Target, an anaerobic benzoate catabolism transcriptional regulator from Eubacteriales: MIVSEAKKIGMQIQIARKKRQLSQADLAQMVDLTPKYLSMIECGTKTPKLETLISIANALETDANSLLAGVLNTSSVVESAFFSDVIDKYQELSKRQQEKVLRLLNALITEELHEN

Starting design, a 93-residue minibinder: QSPREQLEEYARLAPNDELEDINNAILGALDEEEEEDEEEVTEEDNEALFEAAMDSLDEELASAEESGDTENMRYALRLMRLGREAWEEKRAQ

Predicted structure:
């Protein structure tokens, strides 16, 4: 059986919701949906419109790449476990430390780009 | 007590979030047609939700059997029976 894109998106929403230990009723209330409609989204019987997907991503404090995993084609997904670990560590930093790390990262990347 | 009413009470006894979500999906599929935020929910949509919930329940039962989790197995089996009884009752109306 072919797993639809709606099913893949719904599965990622469910995974992210459960990581936050939220019930479907909790998330539905946060994004102004009925629990039934959220169930349909998570089961893949309904595809959320863009604005609804954005609201869900914001409520779950996750990004669109996480919710679209398995439906996007990207070469960087191969290294996602490594980047996920790095992102987790970055998020533990203070705002000041984050800015410092980003400036250093940008400088290093810029230098690499100029080697040619 | 109707199968639907039994499902409503049974959801509170769910041993985990997965089975609670499935119970609530079945209850949602039993609701009448209605308009939702983004689009109209039809009886075809309710049937699709019910079928998806039954598929998820089969997966949970298989997982419980593999892990030897008898509590989850008992819950899943009863939920499957109640869900089908409630669905058949709805379709008979």
């Amino acid at each position: 059986m072919i797993v639809s894109e709606a099913k893949k998106i719904g599965m990622q929403i469910q995974i992210a919701r459960k990581k936050r230990q939220l019930s479907q009723a909790d998330l539905a209330q946060m994004v102004d949906l009925t629990p039934k409609y959220l169930s349909m989204i998570e089961c893949g019987t309904k595809t959320p419109k863009l604005e609804t997907l954005i609201s869900i991503a914001n409520a779950l404090e996750t990004d669109a790449n996480s919710l679209l995993a398995g439906v996007l084609n990207t070469s960087s997904v191969v290294e996602s476990a490594f980047f996920s670990d790095v992102i987790d560590k970055y998020q533990e930093l203070s705002k000041r430390q984050q800015e410092k790390v980003l400036r250093l990262l940008n400088a290093l990347i810029t230098e690499e780009l100029h080697e040619n | 007590q109707s199968p639907r009413e039994q499902l409503e009470e049974y959801a509170r006894l769910a041993p985990n979030d997965e089975l609670e979500d499935i119970n609530n999906a079945i209850l949602g599929a039993l609701d009448e047609e209605e308009e939702e935020d983004e689009e109209e929910v039809t009886e075809e949509d309710n049937e699709a939700l019910f079928e998806a919930a039954m598929d998820s329940l089969d997966e949970e039962l298989a997982s419980a059997e593999e892990s030897g989790d008898t509590e989850n197995m008992r819950y899943a089996l009863r939920l499957m029976r109640l869900g089908r009884e409630a669905w058949e009752e709805k379709r008979a109306q």

The site on the target combines basic residues (R17, K18, K36, K46, K49) with a less polar patch formed by Y37, M40 and C43. The starting binder meets it with helix 2, helix 3 and the acidic strands and loops between them.

All structures and outcomes here come from a structural model, so they are plausible predictions that no experiment has checked. Each mutant is built on and compared with the reference, the best design up to that point. Substitutions are always in the binder.

## Mutant 1

G28→F is predicted to bind much more tightly and becomes the reference. The glycine, in helix 2, offers only a backbone hydrogen bond to target K36. Phenylalanine keeps that bond and lays its ring against target P35, K36 and S39, probably covering surface that glycine leaves bare.

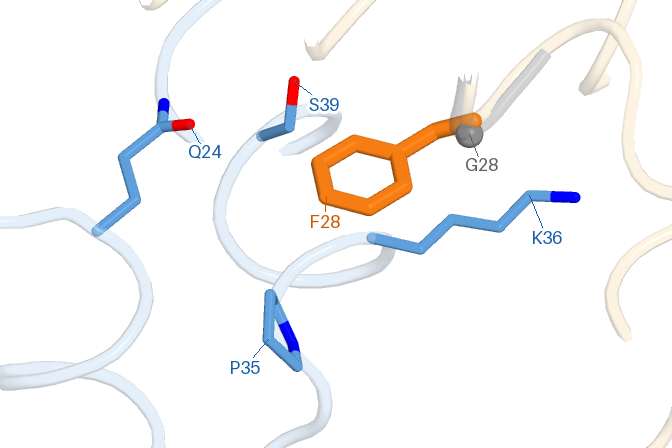
G28→F, with the old residue in gray, the new one in orange and target Q24, P35, K36 and S39 in blue. Throughout, dashed lines are the polar contacts of just the one model drawn; the text counts only contacts that most of the models share.

## Mutant 2

D37→F gives a large predicted loss and is dropped. The loop aspartate rests against target Y37, whereas phenylalanine lies against target D32. A bulky, nonpolar ring may be a poor neighbor for that carboxylate.

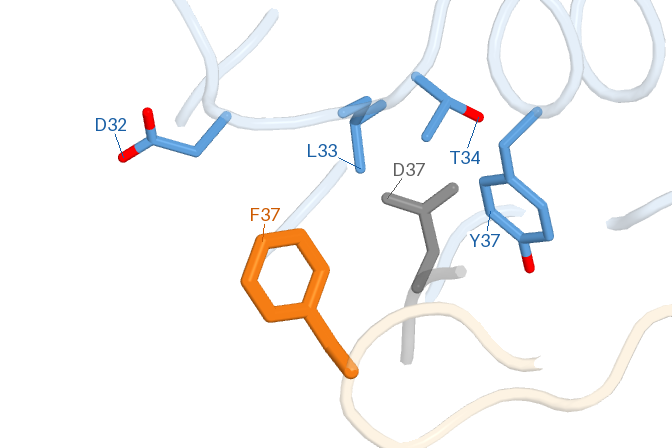
D37→F beside target D32, L33, T34 and Y37.

## Mutant 3

D17→A + A52→N underperforms badly in silico and is discarded. In helix 2, alanine gives up a faint contact with target K18. In helix 3, A52 only grazes target C43 and T45, while asparagine presses on C43, possibly leaving its amide without a partner. Binder E39 also loses its hydrogen bond to target Y37. Either substitution could be responsible.

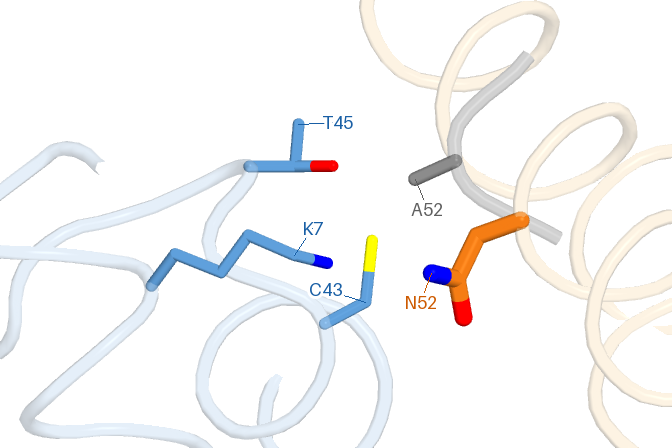
A52→N with target K7, C43 and T45.

## Mutant 4

E36→D + N46→K is expected to be a much weaker binder, so the reference stands. Position 36, in strand 1, goes from no stable contact to brushing target Y37. In helix 3, N46 hydrogen-bonds to target K36, and lysine replaces that bond with a like charge. Binder F28 loses its backbone bond to the same residue. Repulsion between the lysines is a plausible cause, though it is not tested alone.

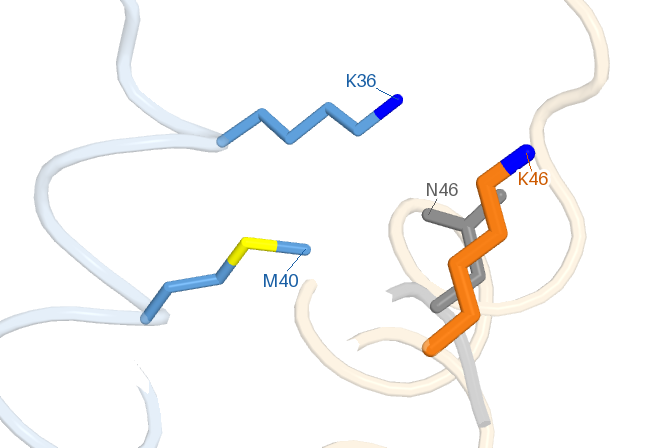
N46→K near target K36 and M40.

## Mutant 5

E36→D + S56→M outperforms the reference in silico, and both substitutions carry forward. D36 picks up light contacts with target T34 and Y37. In helix 3, serine hardly reaches target K7, while the longer, nonpolar methionine settles against target C43, which may extend the hydrophobic interface. Since E36→D is tolerated here, suspicion for the previous loss falls further on N46→K.

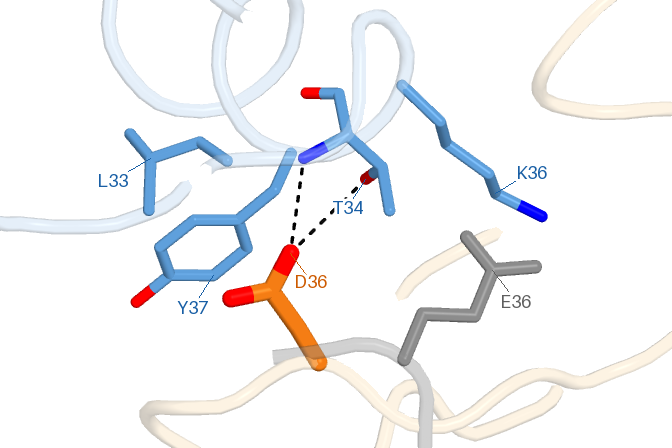
E36→D alongside target L33, T34, K36 and Y37.

## Mutant 6

D31→N + E38→Q + E39→I + A52→L is predicted to bind far more weakly and is not kept. Loop position 31 still skims target K36. Q38 trades a hydrogen bond to target T52 for bonds to the backbone of target D32 and T34. In strand 2, I39 stays against target Y37 and K46 but cannot form the salt bridge to K46. L52 sits more firmly on target C43 and T45. The lost glutamate interactions may outweigh the added packing.

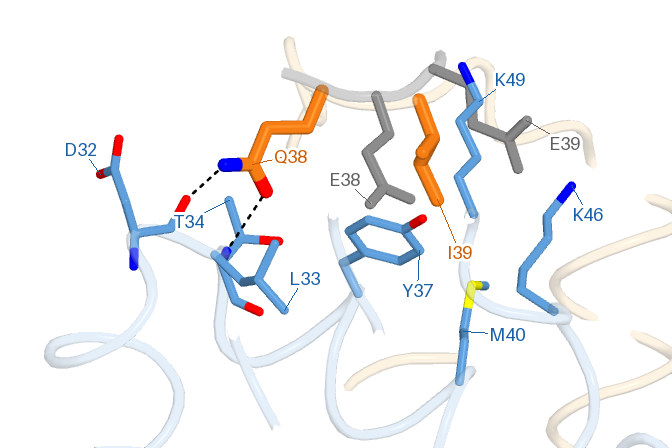
E38→Q + E39→I among target D32, L33, T34, Y37, M40, K46 and K49.

## Mutant 7

F28→E brings a large predicted loss, and phenylalanine stays. Glutamate retains the backbone bond to target K36 and still touches target P35 and K36, but no longer S39. Even beside a lysine, a broad ring appears to be worth more here than a negative charge.

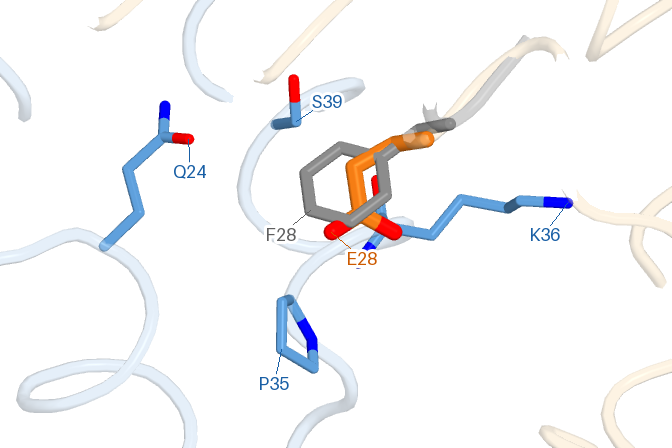
F28→E with target Q24, P35, K36 and S39.

## Mutant 8

E39→R + D45→E strongly underperforms in silico and is set aside. Both original residues form salt bridges with target K46. R39 leaves that lysine and lies against target L33 and Y37. E45, in helix 3, keeps its bridge but loses the aspartate's packing against target M40 and K46. A looser hold around K46 is the likely cost.

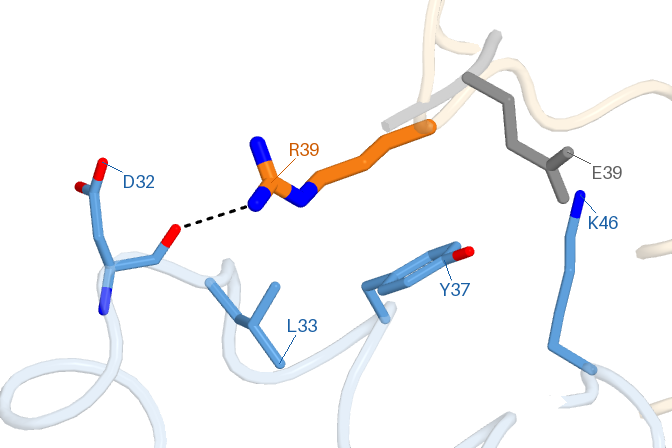
E39→R amid target D32, L33, Y37 and K46.

## Mutant 9

E34→D + D36→L leaves predicted binding about the same, and the reference is unchanged. These strand 1 positions lose their contacts, 34 with target K36 and 36 with target T34 and Y37. Binder D37 gains hydrogen bonds to target T34, which may compensate.

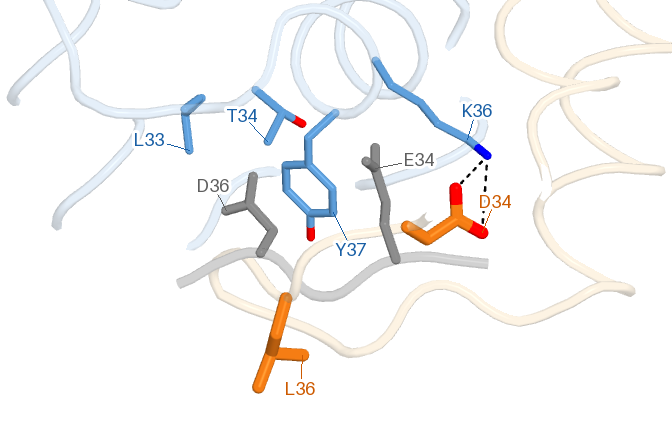
E34→D + D36→L near target L33, T34, K36 and Y37.

## Mutant 10

E40→I + N46→F is expected to be a far weaker binder and is dropped. In strand 2, position 40 goes from a glancing contact to a backbone hydrogen bond with target K46. F46 lies against target K36 and M40 but cannot make asparagine's hydrogen bond to K36, and binder F28 again loses its backbone bond. Both replacements of N46 thus accompany the same disturbance, suggesting that the small amide helps position target K36.

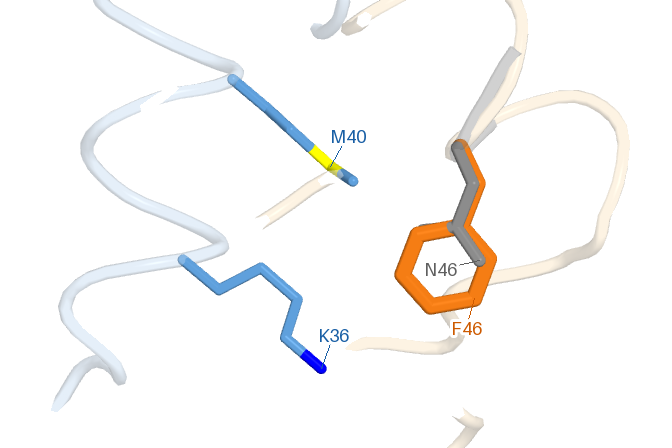
N46→F beside target K36 and M40.

## Mutant 11

With E18→R + E39→A + E40→F + D45→L, the design is predicted to bind much more weakly, and nothing carries forward. In helix 2, R18 exchanges a salt bridge with target K18 for a hydrogen bond to target Q14. A39 and F40 make no lasting contact, and L45 only brushes target M40, T45 and K46. Both bridges to K46 are gone, so stripping acids from this basic site probably contributes.

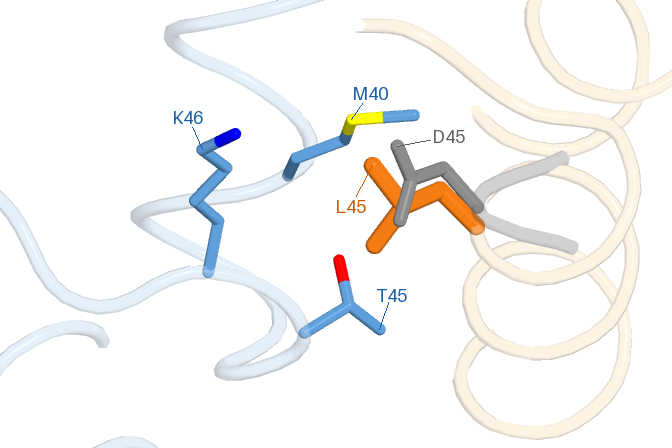
D45→L with target M40, T45 and K46.

## Mutant 12

E18→D + D36→E performs on a par with the reference in silico and is not adopted. The shorter D18 still forms the salt bridge with target K18, and E36 rests on target T34, which D36 touches lightly. Either acid seems acceptable at both positions, hinting that S56→M drives the gain in mutant 5.

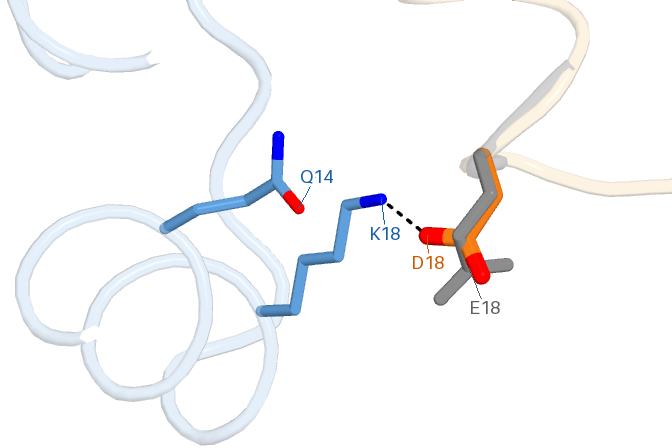
E18→D near target Q14 and K18.

## Mutant 13

E40→P produces no appreciable predicted change, so the reference stays. Glutamate and proline each make only marginal contact with target K46. This acid apparently adds little to the interface.

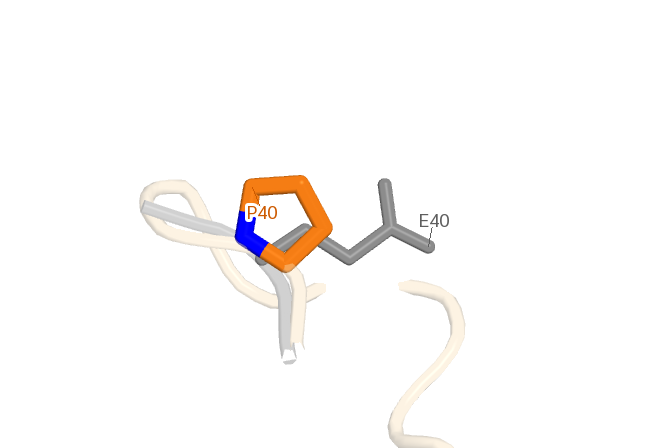
E40→P, with no target residue close enough to draw.

## Mutant 14

E32→M + E39→R is predicted to bind more weakly and is discarded. Methionine loses the loop's slight contact with target K36. R39 again lies on target L33 and Y37, now with a hydrogen bond to target T52, and again lacks the bridge to target K46. The loss is smaller than in mutant 8, perhaps because binder D45 is intact.

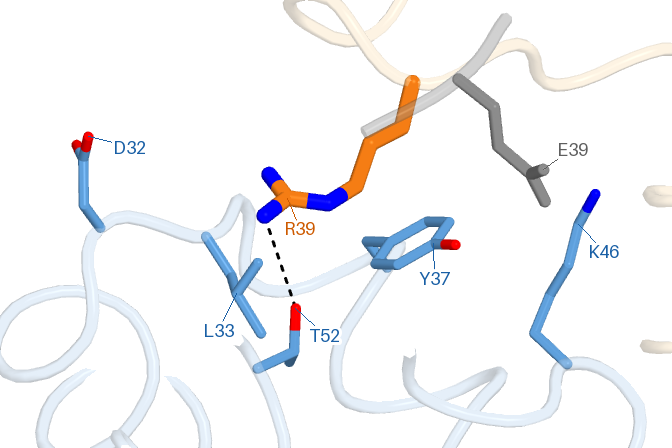
E39→R with target D32, L33, Y37, K46 and T52.

## Mutant 15

D17→S + D37→P + E40→P + E88→A yields a predicted gain and becomes the reference. S17 adds a hydrogen bond to the existing contact with target K18. P37 rests against target D32, where aspartate places a like charge. P40 still grazes target K46, and position 88, in helix 4, has no stable target contact before or after. Binder E32 and E34 gain hydrogen bonds to target K36 and T34, respectively. Less repulsion, a stiffer loop and the new bonds could all help, but their shares cannot be separated.

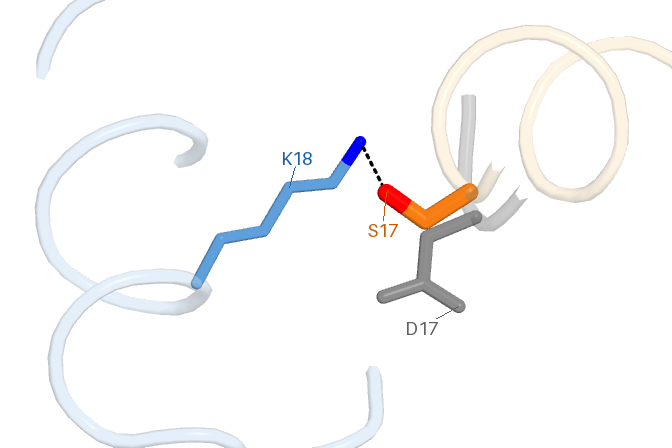
D17→S beside target K18.

## Mutant 16

D55→E is expected to bind about as well as the reference and is not retained. The helix 3 aspartate has no persistent target contact, and glutamate only just reaches target K7, apparently too lightly to matter.

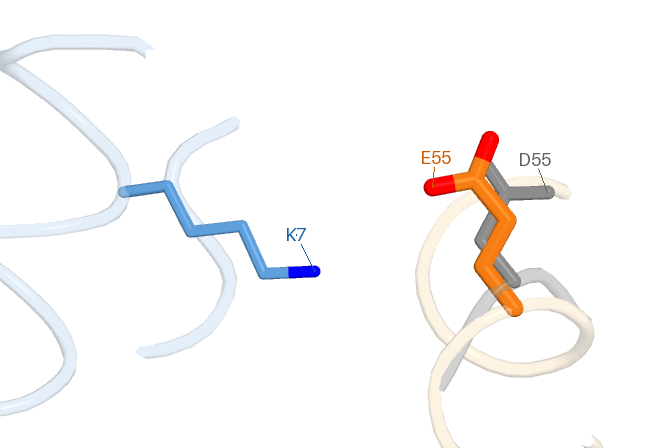
D55→E near target K7.

## Mutant 17

S17→D + E39→F + D45→R + E59→R shows a large predicted loss and is rejected. The model cannot place this mutant reliably, so its contacts are unknown. In the reference, S17 hydrogen-bonds to target K18, E39 and D45 pair with target K46, and E59 in helix 3 skims target M1. Removing both acids around K46 while adding positive charge is a plausible explanation.

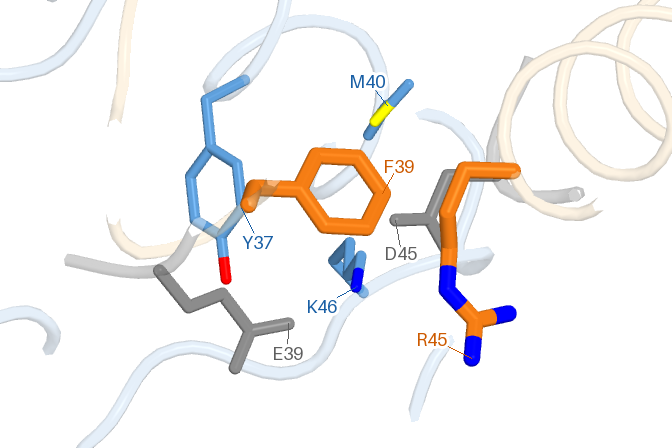
E39→F + D45→R laid onto the reference pose, with target Y37, M40 and K46.

## Final design

The best design overall is mutant 15: QSPREQLEEYARLAPNSELEDINNAILFALDEEEEDPEEPVTEEDNEALFEAAMDMLDEELASAEESGDTENMRYALRLMRLGREAWAEKRAQ

It carries D17→S + G28→F + E36→D + D37→P + E40→P + S56→M + E88→A. It is predicted to bind much more tightly than the starting design, and its interface is modelled with confidence.

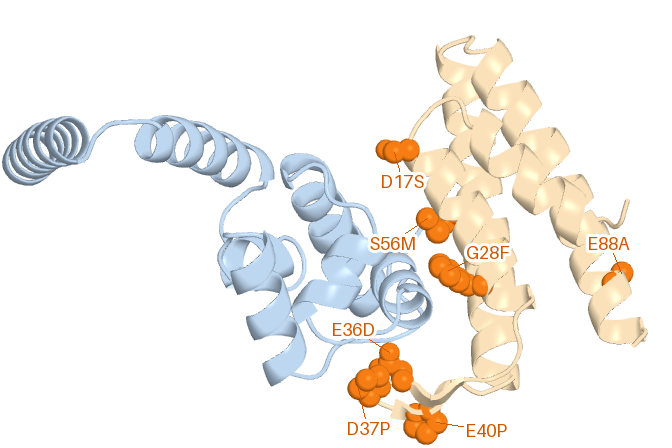
The final complex, with the target in pale blue, the binder in pale orange and side chains that differ from the start as orange spheres.

## What the target wants

The predictions favor an aromatic ring at binder position 28, against target P35, K36 and S39, the only gain traced to a single substitution. They also favor nonpolar side chains over target M40 and C43, supplied by M56 and by the unvaried V41 and L49.

Around this packing, the preferred design places the acids E39 and D45 at target K46, the amide N46 at target K36, and E38 against target Y37, K49 and T52. Acids at binder positions 18 and 21 meet the basic pair R17 and K18 on the target. Serine at 17 and proline at 37 belong to a favorable combination, while positions 36, 40 and 55 tolerate some variation.

The predictions argue against glutamate at binder position 28 and phenylalanine at 37. Every mutant that replaces E39, D45, N46 or A52 also underperforms in silico, although always alongside other substitutions. These residues are best kept, and new positive charge should stay away from the target's lysines.